# Antibody substitutions at a basic surface of PhoB

The antibody Fv examined here covered a patch of helices, loops and a short stretch of strand on PhoB, an OmpR-family phosphate regulon response regulator from an unclassified Bradyrhizobium. Arginines and lysines dotted this surface, with nonpolar side chains between them. All structures and binding outcomes were computational estimates, and none was measured.

Target sequence: MEVPKNQASKQLSDGDEQSNSARVACSRDHLEFLDVVMDVRTQRVSRSGRPIKMRPVEFRLLQYFLEHPQQVFSRAELLSSIWGQHLHVVSRTVDVHVGRLRKALNKNGQPNCIRTVHSRGYSLDAQD

Starting antibody: VH: EVTLKESGPALVKPTQTLTLTCTFSGFSLSTSDVFVGWIRQPPGKALEWLANIDSNDNKEYNPSLKNRLTISKDTSKNQVVLTMTNMDPVDTATYYCARDEFKGLDVWGQGTMVTVSS VL: DIQMTQSPSSLSASVGDRVTITCLASNDIPYGLAWYQQKPGKAPKLLIYRADILESGVPSRFSGSGSGTDYTLTISSLQPEDFATYYCQQILSNIWTFGGGTKVEIK

In silico complex, binder last:
Amino acid sequence: MEVPKNQASKQLSDGDEQSNSARVACSRDHLEFLDVVMDVRTQRVSRSGRPIKMRPVEFRLLQYFLEHPQQVFSRAELLSSIWGQHLHVVSRTVDVHVGRLRKALNKNGQPNCIRTVHSRGYSLDAQD
Amino acid sequence: EVTLKESGPALVKPTQTLTLTCTFSGFSLSTSDVFVGWIRQPPGKALEWLANIDSNDNKEYNPSLKNRLTISKDTSKNQVVLTMTNMDPVDTATYYCARDEFKGLDVWGQGTMVTVSS
Amino acid sequence: DIQMTQSPSSLSASVGDRVTITCLASNDIPYGLAWYQQKPGKAPKLLIYRADILESGVPSRFSGSGSGTDYTLTISSLQPEDFATYYCQQILSNIWTFGGGTKVEIK
């Protein structure tokens, strides 16, 4: 005696399979938004064609933003995604590393593209 | 030329507080991309990170030792200071300071041996 | 905490041998890894950063590889000056974790 199921319950898989934006799809090894370009395989970042030196944690943070452009992430989401569960790290650590990331990206007077969304978190986005 | 040098007592009694100073030259801890950190090594054992501090006074501590450690800096003297409370014989080690500039710990001090015994 | 498991803990090798040392992270640390060489009585010396980039002045017989959680240091042809202890370190976060070390001894 078998009972039919409507369907297996599955989470949304938007980030797993395809881009949610109108931009040309980026490969897993090549990511870009505005003038920011990342080569994941070689661990290199440039902005407006100029190389940017970046520590591994800021690189991973930027990679996460580039994989989800224009999406707003809370500090808790960023903490969990970059630092994982069970690390002795507080939410203000996210603010420190976002600050360092901004400094690296904006070094030559370029417009800020990491937006603070008050009471919600951060987004890779054009700044007002 | 970049150098770091550790200074402090060679002998500490159990329960006492250890204070170590790292004096460095050839760079300034006023840039946002430099860390100075402390690492120890018990005789014949592995390296263990203790704490670090950056130019913006952001500090990180080894979680297993967090309640015993304090790190601070004096940028005018090119010094970083580590304080470790309630010393025990198991804390006997060589203590290093080292600099991280984008690459991991690219410059190390020569280390200072600290013995904790009665 | 990210744990770093380094293997083997020791090995014996002859001059000219190819030596391989592995480092496993308990969590994904993409390219957030450095390798150090330490000779007895000396401070560690940086060899490789970002998993596979040689520090200035390091001989080309040293190489690093890997990604994610699995990383390897290779010495393609061991020289007498390479007998030392080698450490990996994760630096993805500002909480730095070292591996347990691998002592490379003369056979």

Residues are numbered sequentially along each chain, without an antibody numbering scheme.

## 1. Light-chain N94A

Light-chain N94, in CDR-L3, formed a hydrogen bond to target H97. The complex bearing N94A was predicted to be looser than the starting one, and the substitution was dropped. No reliable pose emerged, but alanine cannot make that bond and probably offered too little surface to compensate.

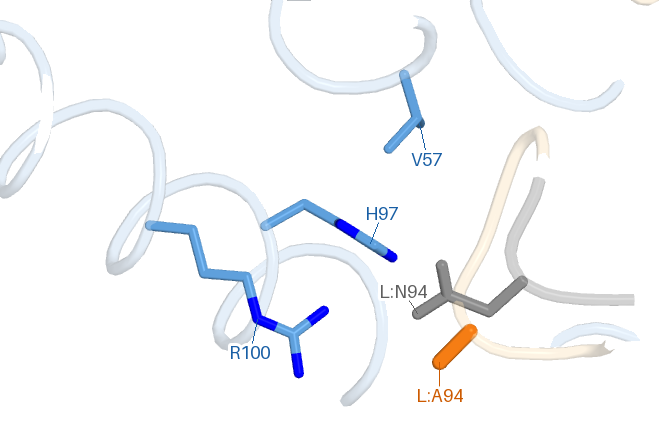
Light-chain N94A near target V57, H97 and R100, with the old side chain gray, the new one orange and target residues blue. In every panel, a dashed line is a polar contact in that particular model; the text counts only contacts that most of the models share.

## 2. Light-chain N94V

N94V replaced the same hydrogen-bonding side chain with a branched, nonpolar one. This variant was modelled as about as effective a binder as the start, so asparagine stayed.

Valine packed against target W83 and H97, and the pose shifted. Among other changes, heavy-chain E60 replaced heavy-chain D54 as the salt-bridge partner of target R100. The new contacts may have balanced those lost.

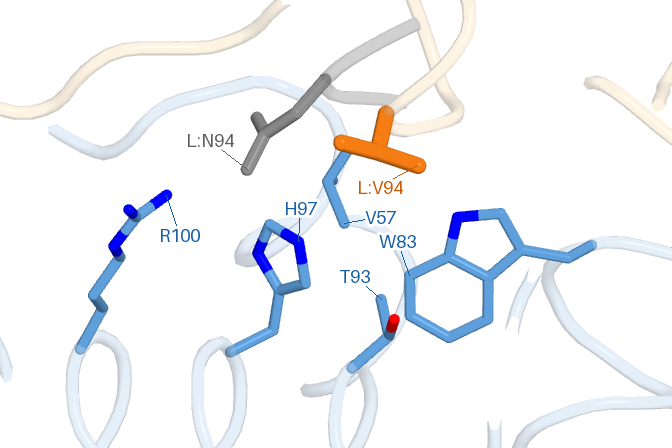
Light-chain N94V with target V57, W83, T93, H97 and R100.

## 3. Heavy-chain F102N and light-chain Y31D

This pair removed two aromatic rings: heavy-chain F102 in CDR-H3, which rested on target K53, and light-chain Y31 in CDR-L1, which rested on target Q43. With F102N and Y31D introduced, predicted affinity fell, and neither was kept. The binding geometry was uncertain. Lost packing was a plausible cause, though this variant could not apportion the blame.

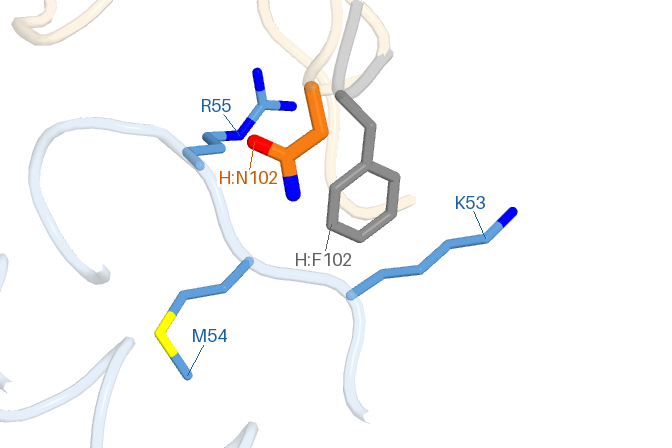
Heavy-chain F102N, overlaid on the earlier pose, with target K53, M54 and R55.

## 4. Heavy-chain S32V and D100P

Heavy-chain S32 in CDR-H1 touched target K103, while heavy-chain D100 in CDR-H3 held target R55 through a backbone hydrogen bond and a salt bridge. Together, S32V and D100P were expected to weaken binding and were set aside. The variant could not be placed with confidence. Proline lacks both a charge and a backbone NH, making it a natural suspect, but valine may also have contributed.

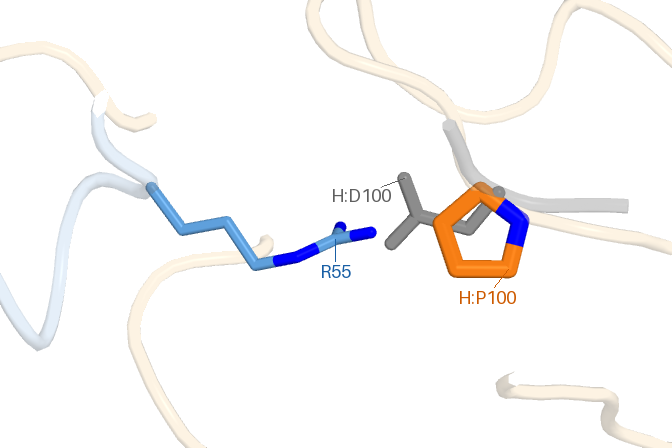
Heavy-chain D100P, overlaid on the earlier pose, with target R55.

## 5. Light-chain Y31D

Here Y31D alone removed the light-chain ring lying against target Q43. The swap left a weaker predicted binder with no dependable pose, and tyrosine was retained. A short, charged aspartate probably could not replace the ring's packing, even on a largely basic surface.

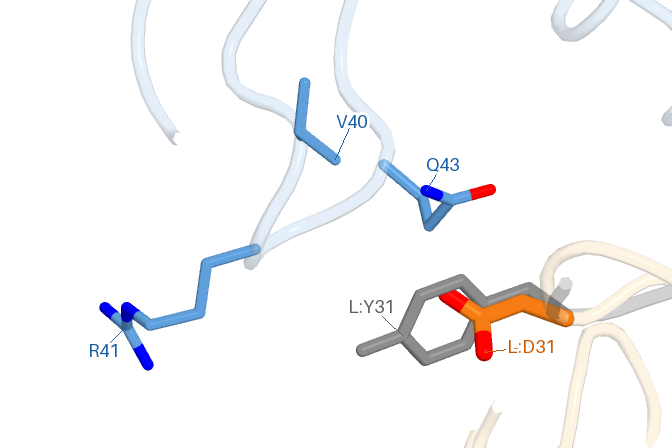
Light-chain Y31D, overlaid on the earlier pose, with target V40, R41 and Q43.

## 6. Heavy-chain F102W

F102W enlarged the heavy-chain ring that contacted target K53. The complex was predicted to be tighter than the starting one, and this became the best design so far.

Tryptophan still lay against K53, perhaps covering more of the lysine's hydrocarbon stem. Elsewhere, heavy-chain D33 gained packing and a salt bridge with target R100, and light-chain R50 gained a hydrogen bond to the backbone of target Q43, so some of the benefit may have been indirect.

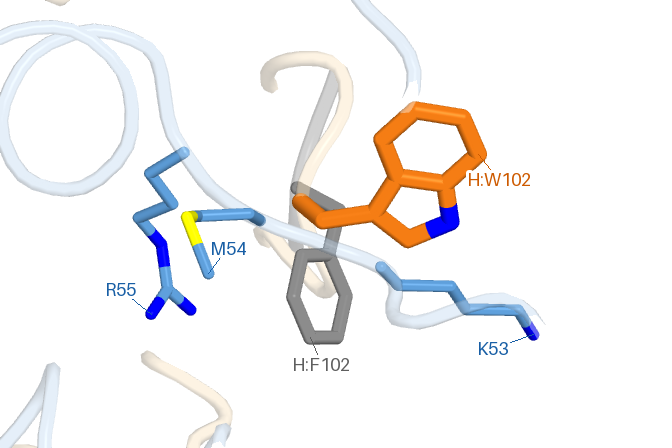
Heavy-chain F102W with target K53, M54 and R55.

## 7. Heavy-chain W102G

W102G removed the heavy-chain side chain on target K53 altogether. This variant was computed to be a far weaker binder than the best design so far, and tryptophan stayed. No trustworthy pose was found. Glycine presumably gave up the packing and may also have made CDR-H3 more flexible.

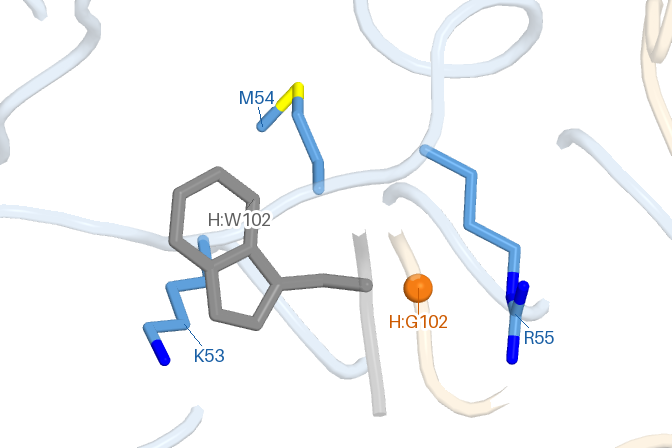
Heavy-chain W102G with target K53, M54 and R55.

## 8. Light-chain R50A

Light-chain R50, in CDR-L2, donated hydrogen bonds to the target backbone at Q43 and M54. With R50A introduced, predicted affinity fell sharply, so arginine was retained. The pose was unresolved, but a methyl group cannot bond to backbone carbonyls, which probably accounted for the loss.

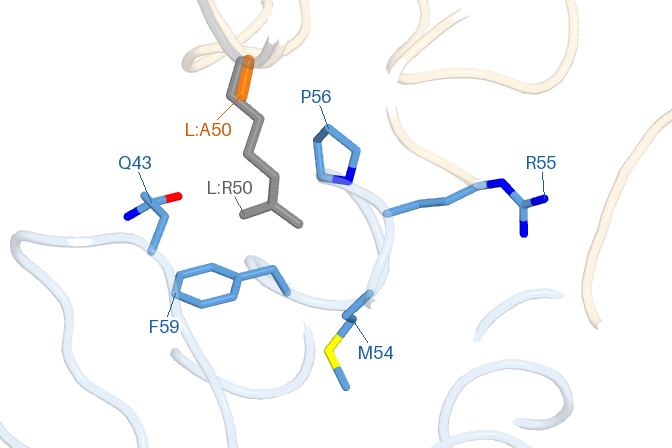
Light-chain R50A, overlaid on the earlier pose, with target Q43, M54, R55, P56 and F59.

## 9. Light-chain D28E

D28E lengthened the light-chain acid in CDR-L1 that formed a salt bridge with target R60. It was expected to make binding neither appreciably stronger nor weaker, and was not adopted.

Glutamate only grazed R60, and heavy-chain D33 lost its contacts with target R100. These salt bridges may have been worth little, as is common where water competes for charged groups.

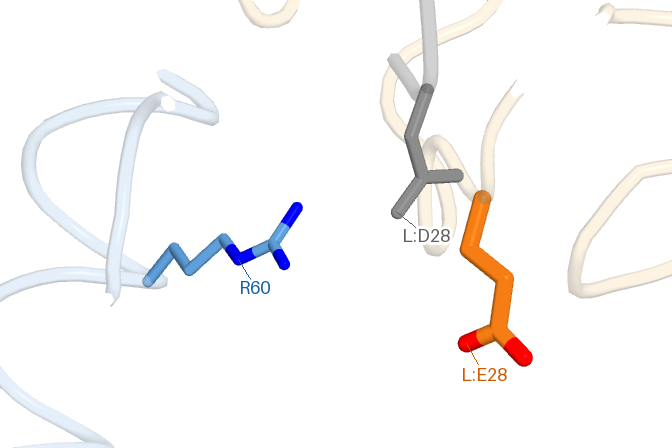
Light-chain D28E with target R60.

## 10. Heavy-chain N56D and light-chain D28Q

Heavy-chain N56 in CDR-H2 formed a hydrogen bond to target K103, and light-chain D28 paired with target R60. Swapping in N56D and D28Q left an about equally good predicted binder, and neither was carried forward.

The new aspartate formed a salt bridge with K103, while the glutamine made no lasting target contact. Gains and losses may have cancelled, or both positions may have mattered little.

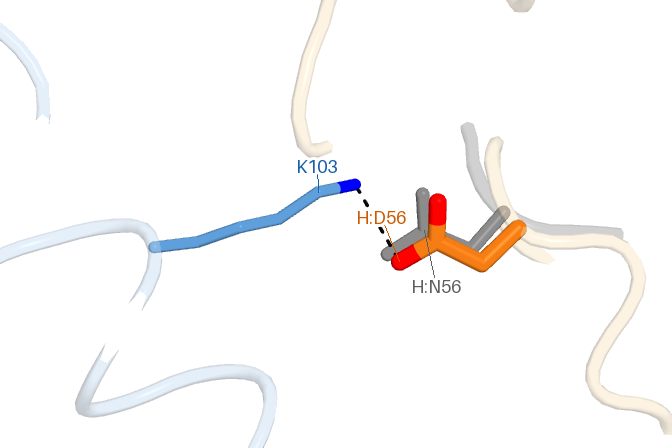
Heavy-chain N56D with target K103.

## 11. Light-chain R50K

R50K put lysine in place of the light-chain arginine bonded to the backbone of target Q43 and M54. The modelled complex was about as tight as with the best design so far, which remained unchanged.

Lysine preserved the bond to M54. Taken with the alanine variant, this suggested that the position needed a long, positively charged hydrogen-bond donor.

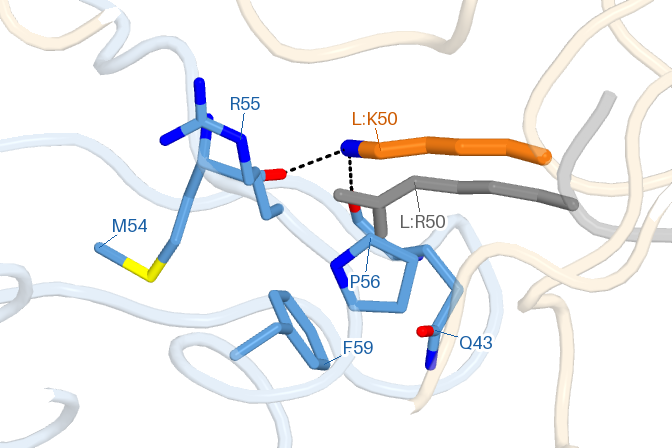
Light-chain R50K with target Q43, M54, R55, P56 and F59.

## 12. Light-chain P30Y and I53K

Light-chain P30 in CDR-L1 lay against target R60, whereas light-chain I53 in CDR-L2 had no consistent contact. The variant with P30Y and I53K was predicted to be a far stronger binder and became the best design so far.

Tyrosine maintained the packing on R60. The new lysine formed a hydrogen bond to the backbone of target T42 and lay along target Q43 and R44, despite the latter's like charge. Both the broader ring and the extended interface could have helped, but neither substitution was tested alone.

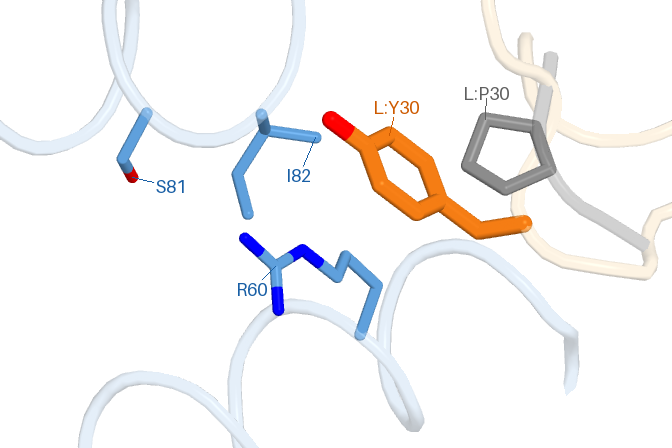
Light-chain P30Y with target R60, S81 and I82.

## 13. Heavy-chain D54G and light-chain G32P

Heavy-chain D54 in CDR-H2 formed a salt bridge with target R100, and light-chain G32 in CDR-L1 just brushed target P56. With D54G and G32P introduced, computed affinity dropped steeply, and both were discarded. There was no reliable pose to interpret. The missing acid, a loop distorted by proline, or both could have been responsible.

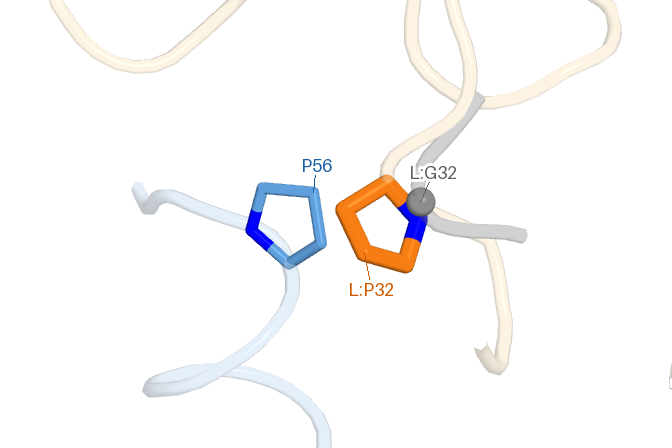
Light-chain G32P, overlaid on the earlier pose, with target P56.

## 14. Heavy-chain W102K

W102K exchanged the heavy-chain ring on target K53 for a flexible, positively charged side chain. Binding was expected to be much weaker, so tryptophan remained. Although the geometry was uncertain, lysine lacked the flat face of phenylalanine or tryptophan and may have been repelled by target K53 and R55.

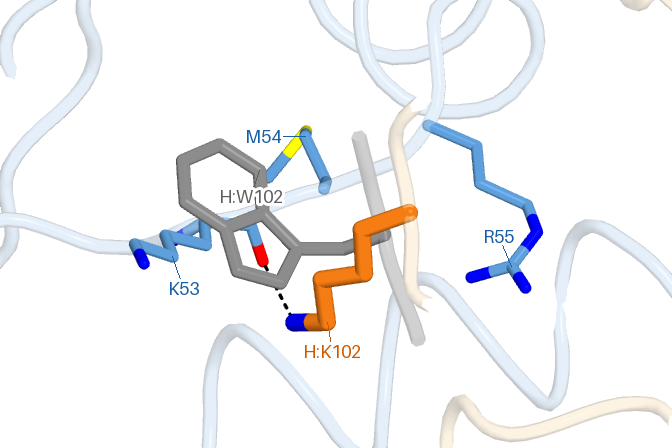
Heavy-chain W102K with target K53, M54 and R55.

## 15. Heavy-chain D33E and light-chain Y30R

By now, heavy-chain D33 in CDR-H1 made a backbone hydrogen bond and a salt bridge with target R55 and touched target K103. Light-chain Y30 rested on target R60. Swapping in D33E and Y30R left a far weaker predicted binder, and the pair was rejected.

Glutamate lost both links to R55 and paired with K103 instead. Arginine still packed against R60 but brought like charges together. Either change could have caused the decline.

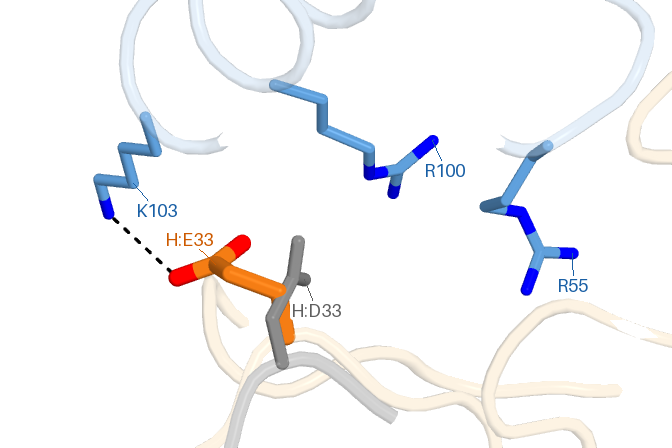
Heavy-chain D33E with target R55, R100 and K103.

## 16. Light-chain L92F

Light-chain L92, in CDR-L3, sat against target P56 and V57. The complex bearing L92F was predicted to be tighter than with the best design so far, and the substitution was kept. Phenylalanine retained both contacts and also reached target R60 and I82, probably filling this partly nonpolar patch more completely.

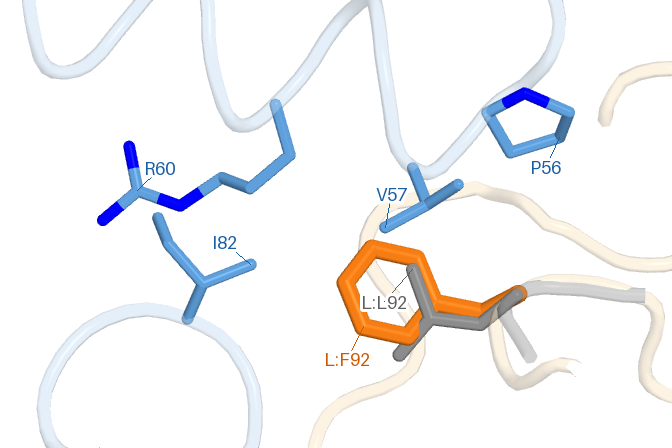
Light-chain L92F with target P56, V57, R60 and I82.

## The resulting design and what the predictions favor

The best design overall combined heavy-chain F102W with light-chain P30Y, I53K and L92F. It was predicted to bind far more strongly than the start, with a confidently modelled interface.

Final sequence: VH: EVTLKESGPALVKPTQTLTLTCTFSGFSLSTSDVFVGWIRQPPGKALEWLANIDSNDNKEYNPSLKNRLTISKDTSKNQVVLTMTNMDPVDTATYYCARDEWKGLDVWGQGTMVTVSS VL: DIQMTQSPSSLSASVGDRVTITCLASNDIYYGLAWYQQKPGKAPKLLIYRADKLESGVPSRFSGSGSGTDYTLTISSLQPEDFATYYCQQIFSNIWTFGGGTKVEIK

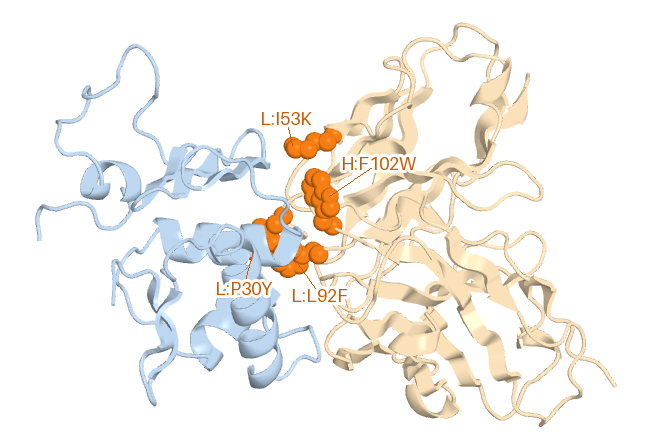
The whole final complex, with the target pale blue, the binder pale orange and side chains that differ from the start as orange spheres.

The predictions favor broad aromatic side chains at several packing sites: heavy-chain W102 on target K53, light-chain Y31 on target Q43, and light-chain F92 across target P56, V57, R60 and I82. They also favor arginine or lysine at light-chain position 50, reaching the backbone of target M54. Light-chain Y30 and K53 are supported as a pair.

Heavy-chain D33 and D54 supply acidic partners for target R55 and R100, with heavy-chain F35 packing against both arginines. These aspartates and heavy-chain D100 seem worth preserving, although each was changed only alongside another residue. Light-chain position 28 appears tolerant, and light-chain position 94 accepts valine better than alanine.

The predictions argue against glycine or lysine at heavy-chain position 102, aspartate at light-chain position 31 and alanine at light-chain position 50, and less certainly against new prolines in the binding loops. Even on this basic surface, they favor local packing and well-placed hydrogen bonds over simply adding negative charge.